# Nanobody mutants against a Bacteroidota DNA-binding response regulator

The target was a DNA-binding response regulator from unclassified Bacteroidota, possibly one domain of it.

Target sequence: MANHIFLVEDHPISRRGLEAILDAELDLKVCGEAGTAAEARDKIPEADPDLVLVDLSLATGSGLELIKNLQNRRPELPLLVVSMHDEVLYALRCVRAGARGYVMKRRASETLLDAVRQVLDGRIYLSEEMKKRVNQGLEERSEAPVESPLDSLSDRELQIFECLGDGLKTSEIAEQIHLSPKTVSSHQSRIKNKLGIDSTPKLRRWAAIWVEAGYTAEAVDATS

Starting nanobody (the binder; each chain numbered sequentially): QVQLVESGGGSVQAGGSLRLSCAASGKLDFDYALGWFRQAPGKEREGVAALTILGGRTYYADSVKGRFTVSLDNAKNTVYLQMNSLKPEDTALYYCAASRSILALRGSPNEADYWGQGTQVTVSA

The two are predicted to dock like this:
């Protein structure tokens, strides 16, 4: 009996590529798909999958919120993230939100099947690089580990930083994430302080560069 | 290289409570789950409760849901099993176990990577 995989991916070409990889395997079958978080929430109960693949790039921030929502509703349903976002910045955020693993989308052709099978087997999937980083952090080194400046942002602040990179005005961000414009401005000030940026135009430029670079920790990391 | 040491077992009357502890000596990687099995005389060892170290996902056997709570103290590297509303049927030798797969702690008792020596829980009518 094949394991049923549900896909949450809003890009049709990417979705077809993931389907092709999964359906080629005798032990796996794509049982459903959704292009938005709302559609996913509606369809997943009926599809009753064994695992959900979640793309973080659905709408700004909506992938991480979908993970939290699904884990609250179906805590036994494993979620595996497949994303173009840099794992150094996002993998642990996703696991803390409830995901059982994280796969870089650019590595999906090589690693997706192994990740799916490990997660179906009850394991947590992270890349070897991320496993080393997490274990080293647990061992409590005396000096600060190499990290991205963006690591200091809360999940909400990172969401707002993404919106800034997409070119959204403060009022548009507020509407999209259901906050007041005053609250969004307060978060922007905290982001500027944390990143050492002294003006809103610089903040917007940095966010735009970061988005264009593919949400990389390296684009904003001055050390390595 | 990891040793699991249970404590907190004992005798209690039905309806009572006990709290089991399992201290892990040595370093467990973040991707382990920790959990509890039990074995009553003449019965097979069965999974009772488990949680993942990273992410904190929990599992409970149907027979203990609502009565038992598993938790982790990261600072002390210790997993706990709080057992409330105990019944004579809960009498068993309780084992702490660790595995990279939480599924191994739910229903496959011989697949865990590490085991404790066990602590006895006795519930009298």
């Amino acid at each position: 009996m094949a394991n049923h995989i549900f896909l949450v991916e809003d890009h049709p070409i990417s979705r077809r590529g993931l389907e092709a990889i999964l359906d080629a395997e005798l032990d796996l079958k794509v049982c459903g798909e959704a292009g938005t978080a709302a559609e996913a929430r509606d369809k997943i109960p009926e599809a009753d999958p064994d695992l959900v693949l979640v793309d973080l790039s659905l709408a700004t921030g909506s992938g991480l919120e979908l993970i939290k929502n699904l884990q609250n509703r179906r805590p036994e349903l494993p979620l595996l993230v497949v994303s173009m976002h840099d794992e150094v910045l996002y993998a642990l955020r996703c696991v803390r939100a409830g995901a059982r693993g994280y796969v870089m989308k650019r590595r999906a052709s090589e690693t997706l099947l192994d990740a799916v099978r490990q997660v179906l087997d009850g394991r947590i999937y992270l890349s070897e690089e991320m496993k080393k980083r997490v274990n080293q952090g647990l061992e409590e080194r005396s000096e600060a580990p190499v990290e991205s400046p963006l690591d200091s942002l809360s999940d909400r602040e990172l969401q707002i930083f993404e919106c800034l990179g997409d070119g959204l005005k403060t009022s548009e961000i507020a509407e999209q994430i259901h906050l007041s414009p005053k609250t969004v401005s307060s978060h922007q000030s905290r982001i500027k302080n944390k990143l050492g940026i002294d003006s809103t135009p610089k903040l917007r430029r940095w966010a735009a560069i970061w988005v264009e670079a593919g949400y990389t920790a390296e684009a904003v990391d001055a050390t390595s | 290289q990891v040793q699991l040491v249970e404590s907190g077992g004992g005798s209690v009357q039905a309806g009572g409570s006990l709290r089991l502890s399992c201290a892990a000596s040595g370093k467990l990687d973040f991707d382990y789950a920790l959990g509890w099995f039990r074995q009553a005389p003449g019965k097979e060892r069965e999974g009772v409760a488990a949680l993942t170290i990273l992410g904190g996902r929990t599992y409970y056997a149907d027979s203990v849901k609502g009565r038992f709570t598993v938790s982790l103290d990261n600072a002390k590297n210790t997993v706990y099993l709080q057992m409330n509303s105990l019944k004579p049927e809960d009498t068993a030798l309780y084992y702490c176990a660790a595995s990279r797969s939480i599924l191994a702690l739910r229903g496959s008792p011989n697949e865990a990577d590490y085991w404790g020596q066990g602590t006895q829980v006795t519930v009298s009518a």

All structures and binding changes here were computed predictions, and none was confirmed by measurement.

## 1. R100P

With R100P, the complex was predicted to be less stable, so the starting design remained the current lead. Binder Arg100, in CDR3, had sat near the like charge of target Arg123. Proline removed that repulsion and packed against Arg123, so the contacts did not explain the decline. Its ring may have constrained the loop unfavorably.

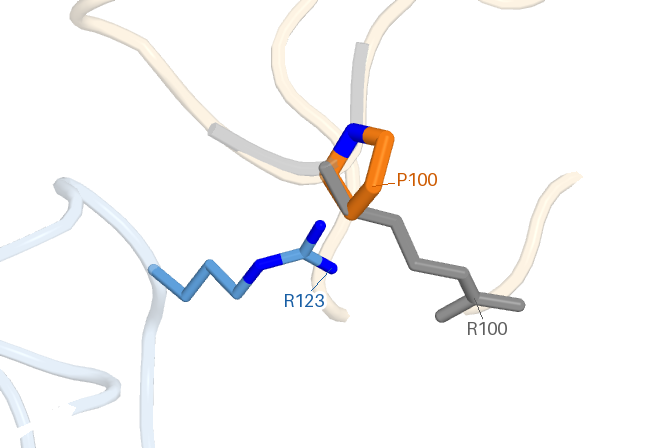
R100P beside target Arg123, with the old side chain gray, the new one orange and target residues blue. Dashes in these pictures mark polar contacts in a single prediction; the discussion ignores those that don't recur across predictions.

## 2. I102R

Predicted affinity fell when the binder carried I102R. Ile102, in CDR3, had made a backbone-to-backbone hydrogen bond with target Gly122. Arginine instead bonded to the backbone of target Pro75 and approached the positive target Arg100. The pose shifted, and although binder Asp31 gained a salt bridge to target Arg123, binder Ser101 and Leu103 lost their hold on target Asp121. Displacement of CDR3 probably outweighed the gains.

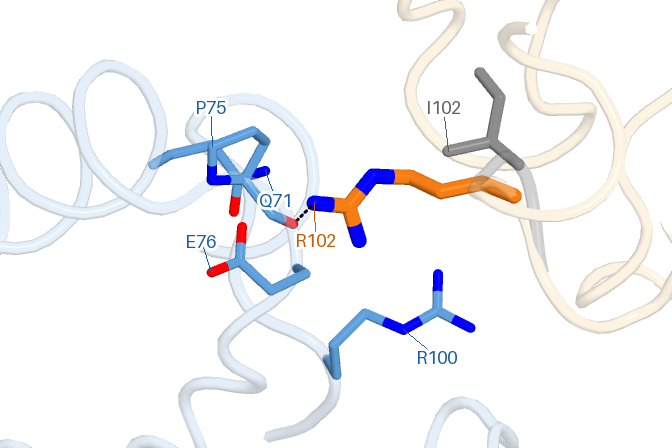
I102R near target Pro75, Glu76 and Arg100, with the old binder laid onto the new pose.

## 3. R100E

Modelled binding deteriorated with R100E. The replacement turned the repulsion between binder Arg100 and target Arg123 into a salt bridge, which left the result unexplained by the contacts. Since proline also fared worse, the arginine may have served another purpose, such as supporting the shape of CDR3.

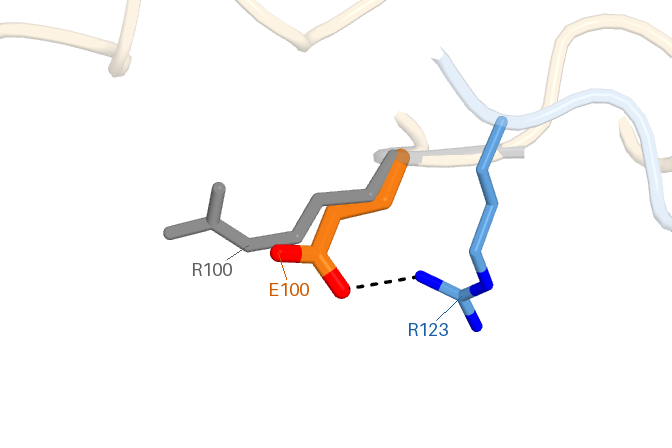
R100E beside target Arg123.

## 4. R57H

Predicted affinity went up for the R57H mutant, which became the current lead. Arg57, in CDR2, had packed against target Gln71 and Arg100, bringing two positive charges together. Histidine packed against target Gly98 and Arg100 and hydrogen-bonded to the latter, while binder Arg100 gained packing on target Arg123. A shorter, largely neutral side chain able to accept a hydrogen bond apparently suited this target loop better.

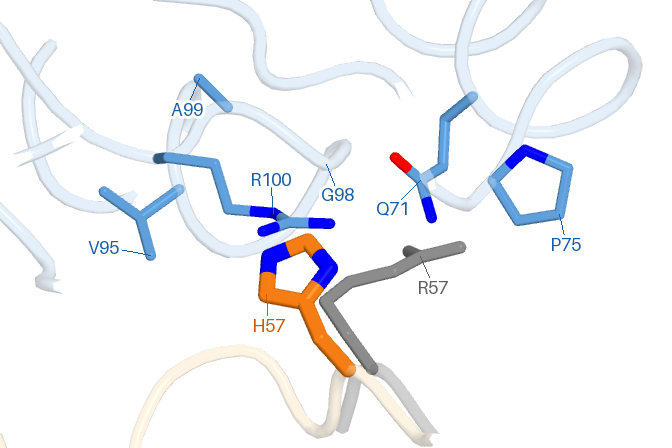
R57H among target Gln71, Gly98 and Arg100.

## 5. D29Y

The D29Y mutant was predicted to be a far weaker binder than the current lead. Asp29, in CDR1, had only grazed Asn135 on a target helix. Tyrosine packed against that residue, but binder Phe30 stopped doing so, and binder Leu103 lost its packing on target Asp121. The aspartate may have mattered more for positioning CDR1 than for touching the target.

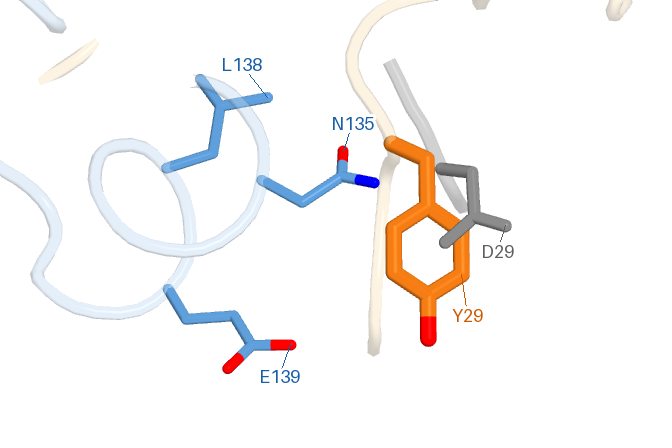
D29Y near target Asn135, Leu138 and Glu139.

## 6. T52Y

Computed binding roughly held with T52Y, and the replacement was not kept. Thr52, in CDR2, had made only glancing contact with target Ile124. Tyrosine packed against target Ile124 and Arg100 and hydrogen-bonded to that arginine and the Gly122 backbone. However, binder His57 traded target Gly98 for Pro75, and binder Phe30 lost its backbone hydrogen bond to target Asn135. Gains and losses seemed to cancel.

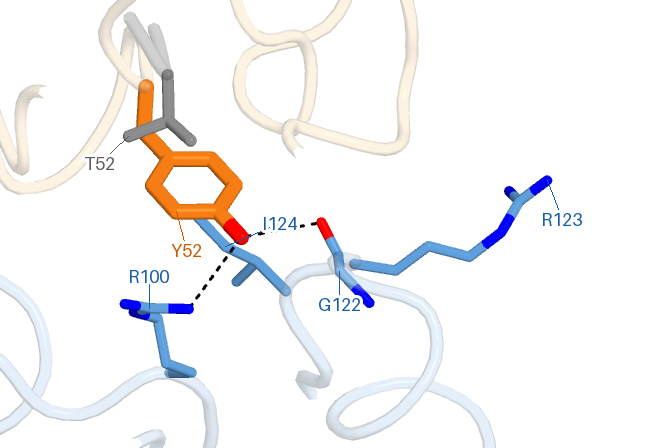
T52Y among target Arg100, Gly122 and Ile124.

## 7. I102S

Once the binder acquired I102S, the modelled complex was less stable. Serine kept the backbone bond to target Gly122 and added another hydrogen bond to that backbone. Yet binder His57 lost its bond to target Arg100, reaching the target Val95 backbone instead. Binder Arg106 gave up a salt bridge with target Glu76 and came near target Arg100. The branched, nonpolar isoleucine may have helped hold these neighbors in place.

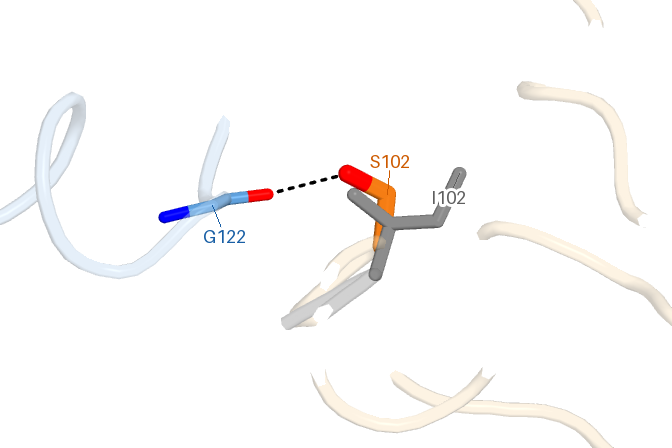
I102S beside target Gly122.

## 8. L103N

With L103N on the binder, predicted affinity held about steady, and leucine was retained. Leu103, in CDR3, had packed against target Asp121 and Gly122, where a helix gives way to a loop. Asparagine preserved that packing and hydrogen-bonded to the backbones of target Leu120 and Asp121, while binder Arg100 lost its packing on target Arg123. The new bonds may only have repaid the cost of taking an amide out of water.

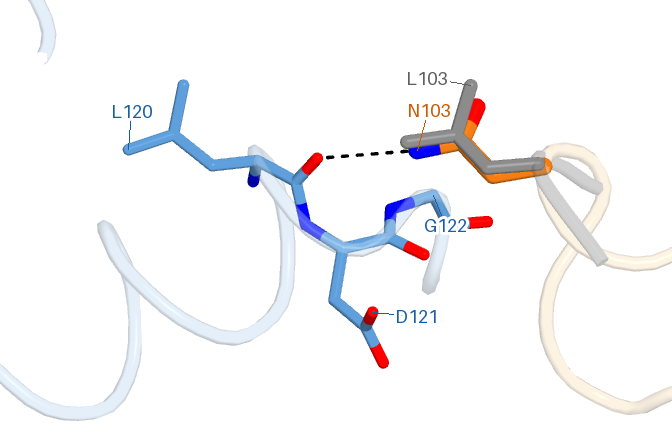
L103N beside target Leu120, Asp121 and Gly122.

## 9. D29L

Modelled binding deteriorated sharply with D29L. Like the aspartate, leucine only brushed target Asn135, but binder Phe30 again lost its packing there. That small change hardly accounted for so large a drop. Together with tyrosine, it suggested that CDR1 depended on the small size or negative charge of Asp29.

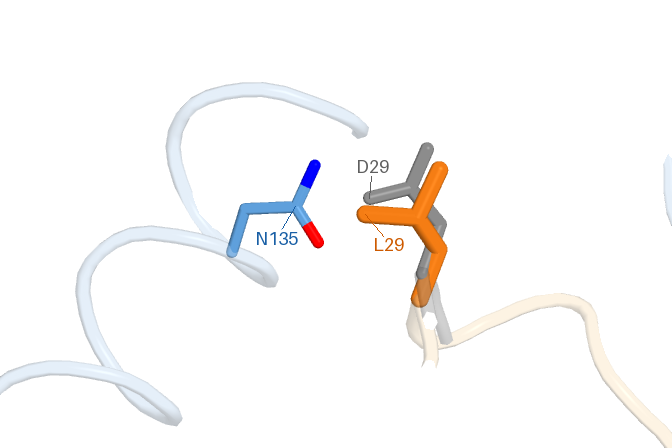
D29L beside target Asn135.

## 10. I102V

Predicted affinity for the I102V mutant stayed about the same, and the current lead was unchanged. Valine kept the backbone bond to target Gly122 and also packed against it. Binder His57 left target Arg100 for Gln71 and the Arg96 backbone, and binder Arg106 packed against target Glu76. Valine, branched and nonpolar like isoleucine, probably preserved the local shape better than serine or arginine.

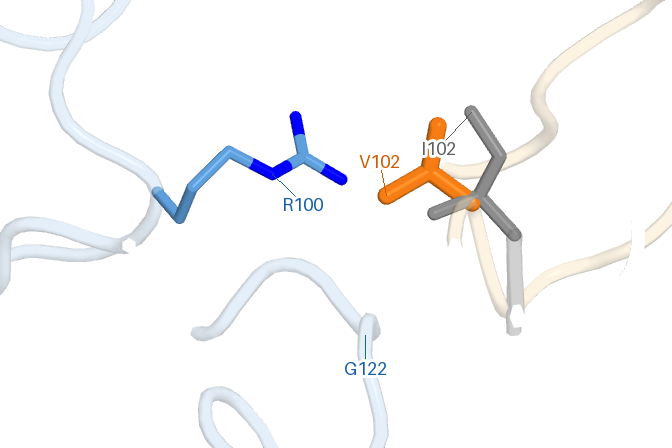
I102V near target Arg100 and Gly122.

## 11. N110H

The N110H mutant was about equal to the current lead in predicted binding and was not carried forward. Asn110, in CDR3, had scarcely reached target Asp121, and histidine made no consistent contact with the target. The position appeared to lie at the margin of the interface.

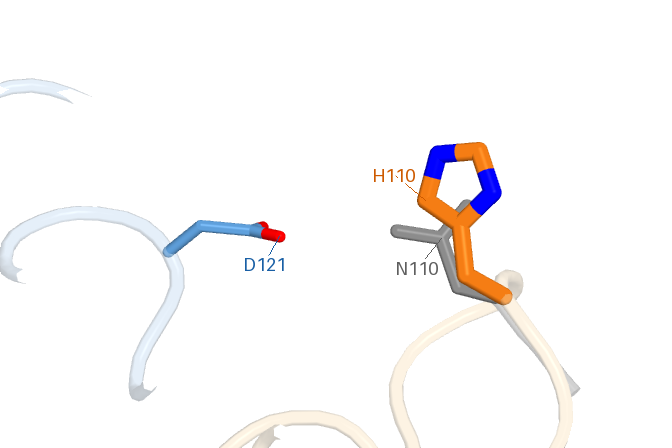
N110H near target Asp121.

## 12. H57E

Computed binding worsened greatly with H57E. Binder His57 had packed against target Gly98 and Arg100 and hydrogen-bonded to the arginine. The mutant gave no reliable pose, so its contacts could not be read. Glutamate might have seemed a natural partner for target Arg100, but histidine outperformed both charged residues, suggesting that its ring and near neutrality suited the site.

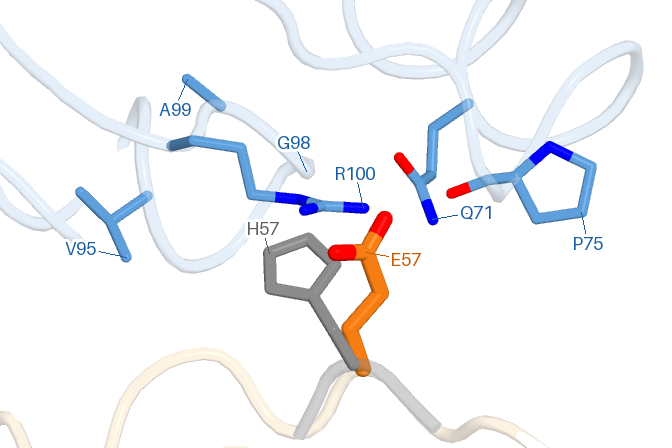
H57E near target Gly98 and Arg100, with the mutant laid onto the earlier design's pose.

## 13. S101K

With S101K, the complex was expected to be less stable. Ser101, in CDR3, had hydrogen-bonded to the backbone of target Asp121, and lysine formed a salt bridge with that residue instead. Binder His57 moved from target Gly98 to the Val95 and Arg96 backbones and lost its bond to target Arg100, while binder Phe30 lost packing on target Asn135. The short serine probably seated CDR3 more precisely than a long, flexible lysine.

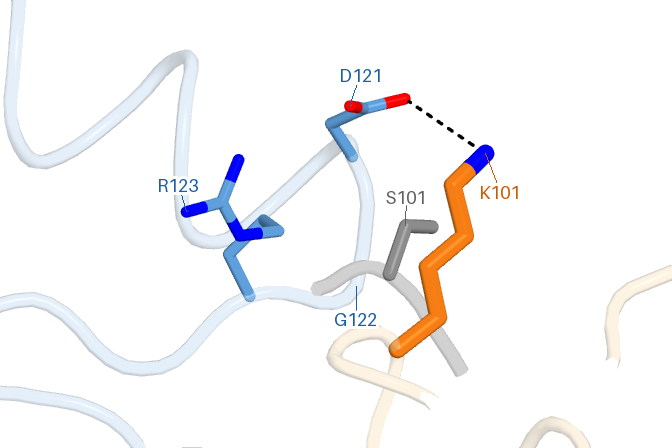
S101K beside target Asp121, Gly122 and Arg123.

## 14. D31N

Predicted affinity fell when the binder carried D31N. Neither aspartate nor asparagine at this CDR1 position touched the target consistently, so direct contacts offered no explanation. The replacement removed a negative charge with little change in shape, which may have weakened longer-range attraction to basic target residues such as Arg123 and Lys131.

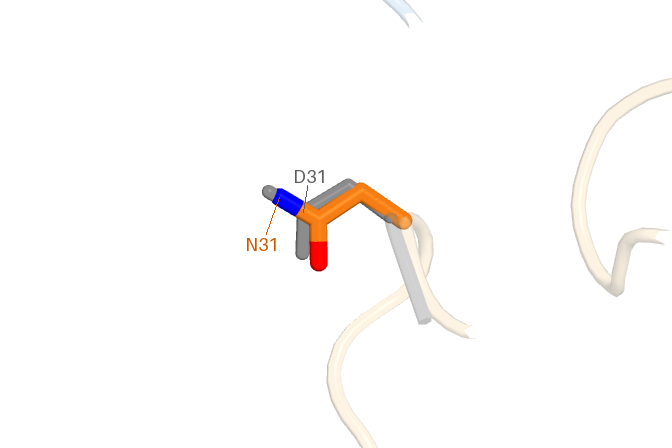
D31N, with no target residue close enough to be drawn.

## 15. F30V

Modelled binding improved with F30V, and this mutant, which also carried R57H, became the current lead. Phe30, in CDR1, had packed against target Leu126, Lys131, Val134 and Asn135. Valine kept only the packing on Val134 and Asn135, along with the backbone hydrogen bond to Asn135. Binder Asp31 now packed against target Lys131 and formed a salt bridge with it. Removing the bulky ring apparently made room for that charge pair.

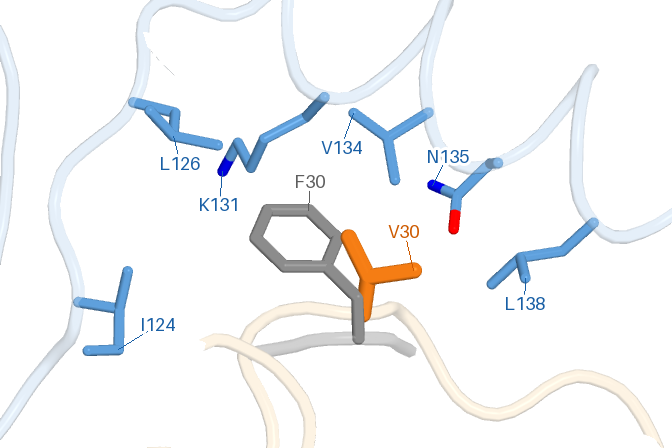
F30V among target Leu126, Lys131, Val134 and Asn135.

## 16. I102Y

Predicted affinity went down for the I102Y mutant. Tyrosine kept the backbone bond to target Gly122, packed against target Gly122 and Arg100, and hydrogen-bonded to the arginine. Binder Thr52 and His57 also gained contacts, with target Ile124 and the Val95 backbone respectively. These additions did not explain the decline, although it fitted a preference for a compact, branched, nonpolar side chain here.

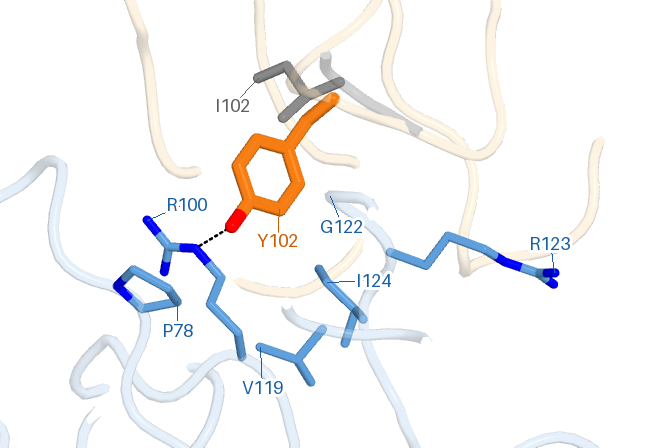
I102Y near target Arg100, Gly122 and Ile124.

## 17. D29H

The D29H mutant was predicted to bind far more weakly than the current lead. Binder Asp29 had only skimmed target Asn135, and with histidine no dependable pose emerged. As with tyrosine and leucine, a larger side chain lacking the negative charge fared badly, consistent with an indirect role for the aspartate in shaping CDR1.

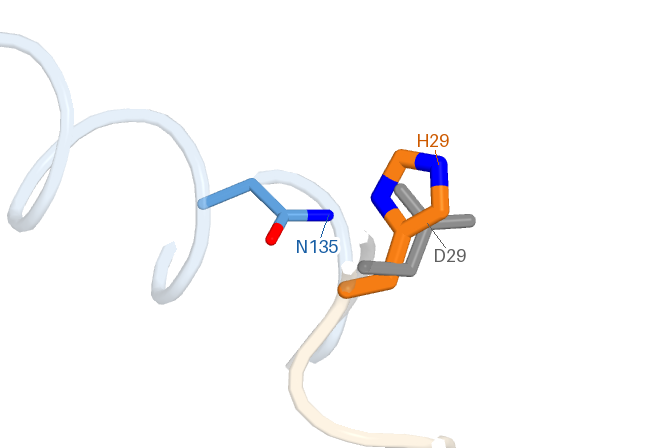
D29H near target Asn135, with the mutant laid onto the earlier design's pose.

## The best design

The best design carried R57H and F30V. It was predicted to bind far better than the starting nanobody, and its interface was modelled with confidence.

Final sequence: QVQLVESGGGSVQAGGSLRLSCAASGKLDVDYALGWFRQAPGKEREGVAALTILGGHTYYADSVKGRFTVSLDNAKNTVYLQMNSLKPEDTALYYCAASRSILALRGSPNEADYWGQGTQVTVSA

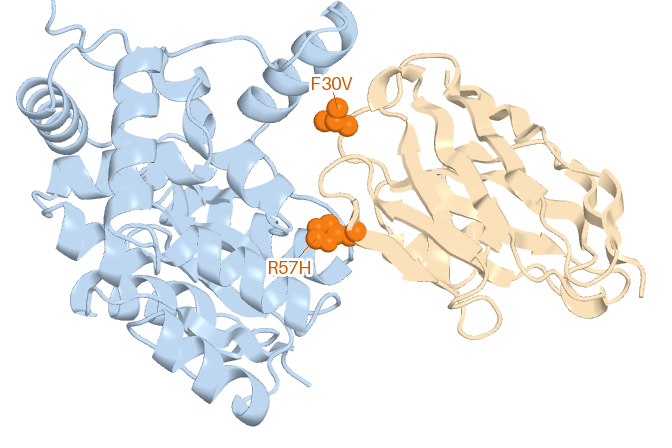
The whole final complex, with the target pale blue, the binder pale orange and the R57H and F30V side chains as orange spheres.

## What the predictions favored for this target

In CDR1, the predictions favored a small nonpolar residue at binder position 30, against Val134 and Asn135 of the target helix, with binder Asp31 free to pair with target Lys131. Binder Asp29 was best left alone despite its minimal contact, since every replacement tried brought a large predicted loss.

In CDR2, they favored histidine over arginine or glutamate at binder position 57, facing target Gly98 and Arg100. Binder Leu54 supplied nonpolar packing on target Val95 and Leu126, though it was never varied.

In CDR3, they favored keeping the hydrogen bonds to the target backbone at Asp121 and Gly122, with serine at binder position 101 and isoleucine or valine at 102. Lysine at 101 and arginine, serine or tyrosine at 102 were disfavored. Position 103 accepted leucine or asparagine, and binder Arg100 was preferred to proline or glutamate despite the positive charges nearby.

Added contacts alone were a poor guide, and the salt bridges made by R100E and S101K both accompanied weaker predicted binding. The two replacements that helped each shortened a side chain and kept part of its packing while a new polar interaction formed.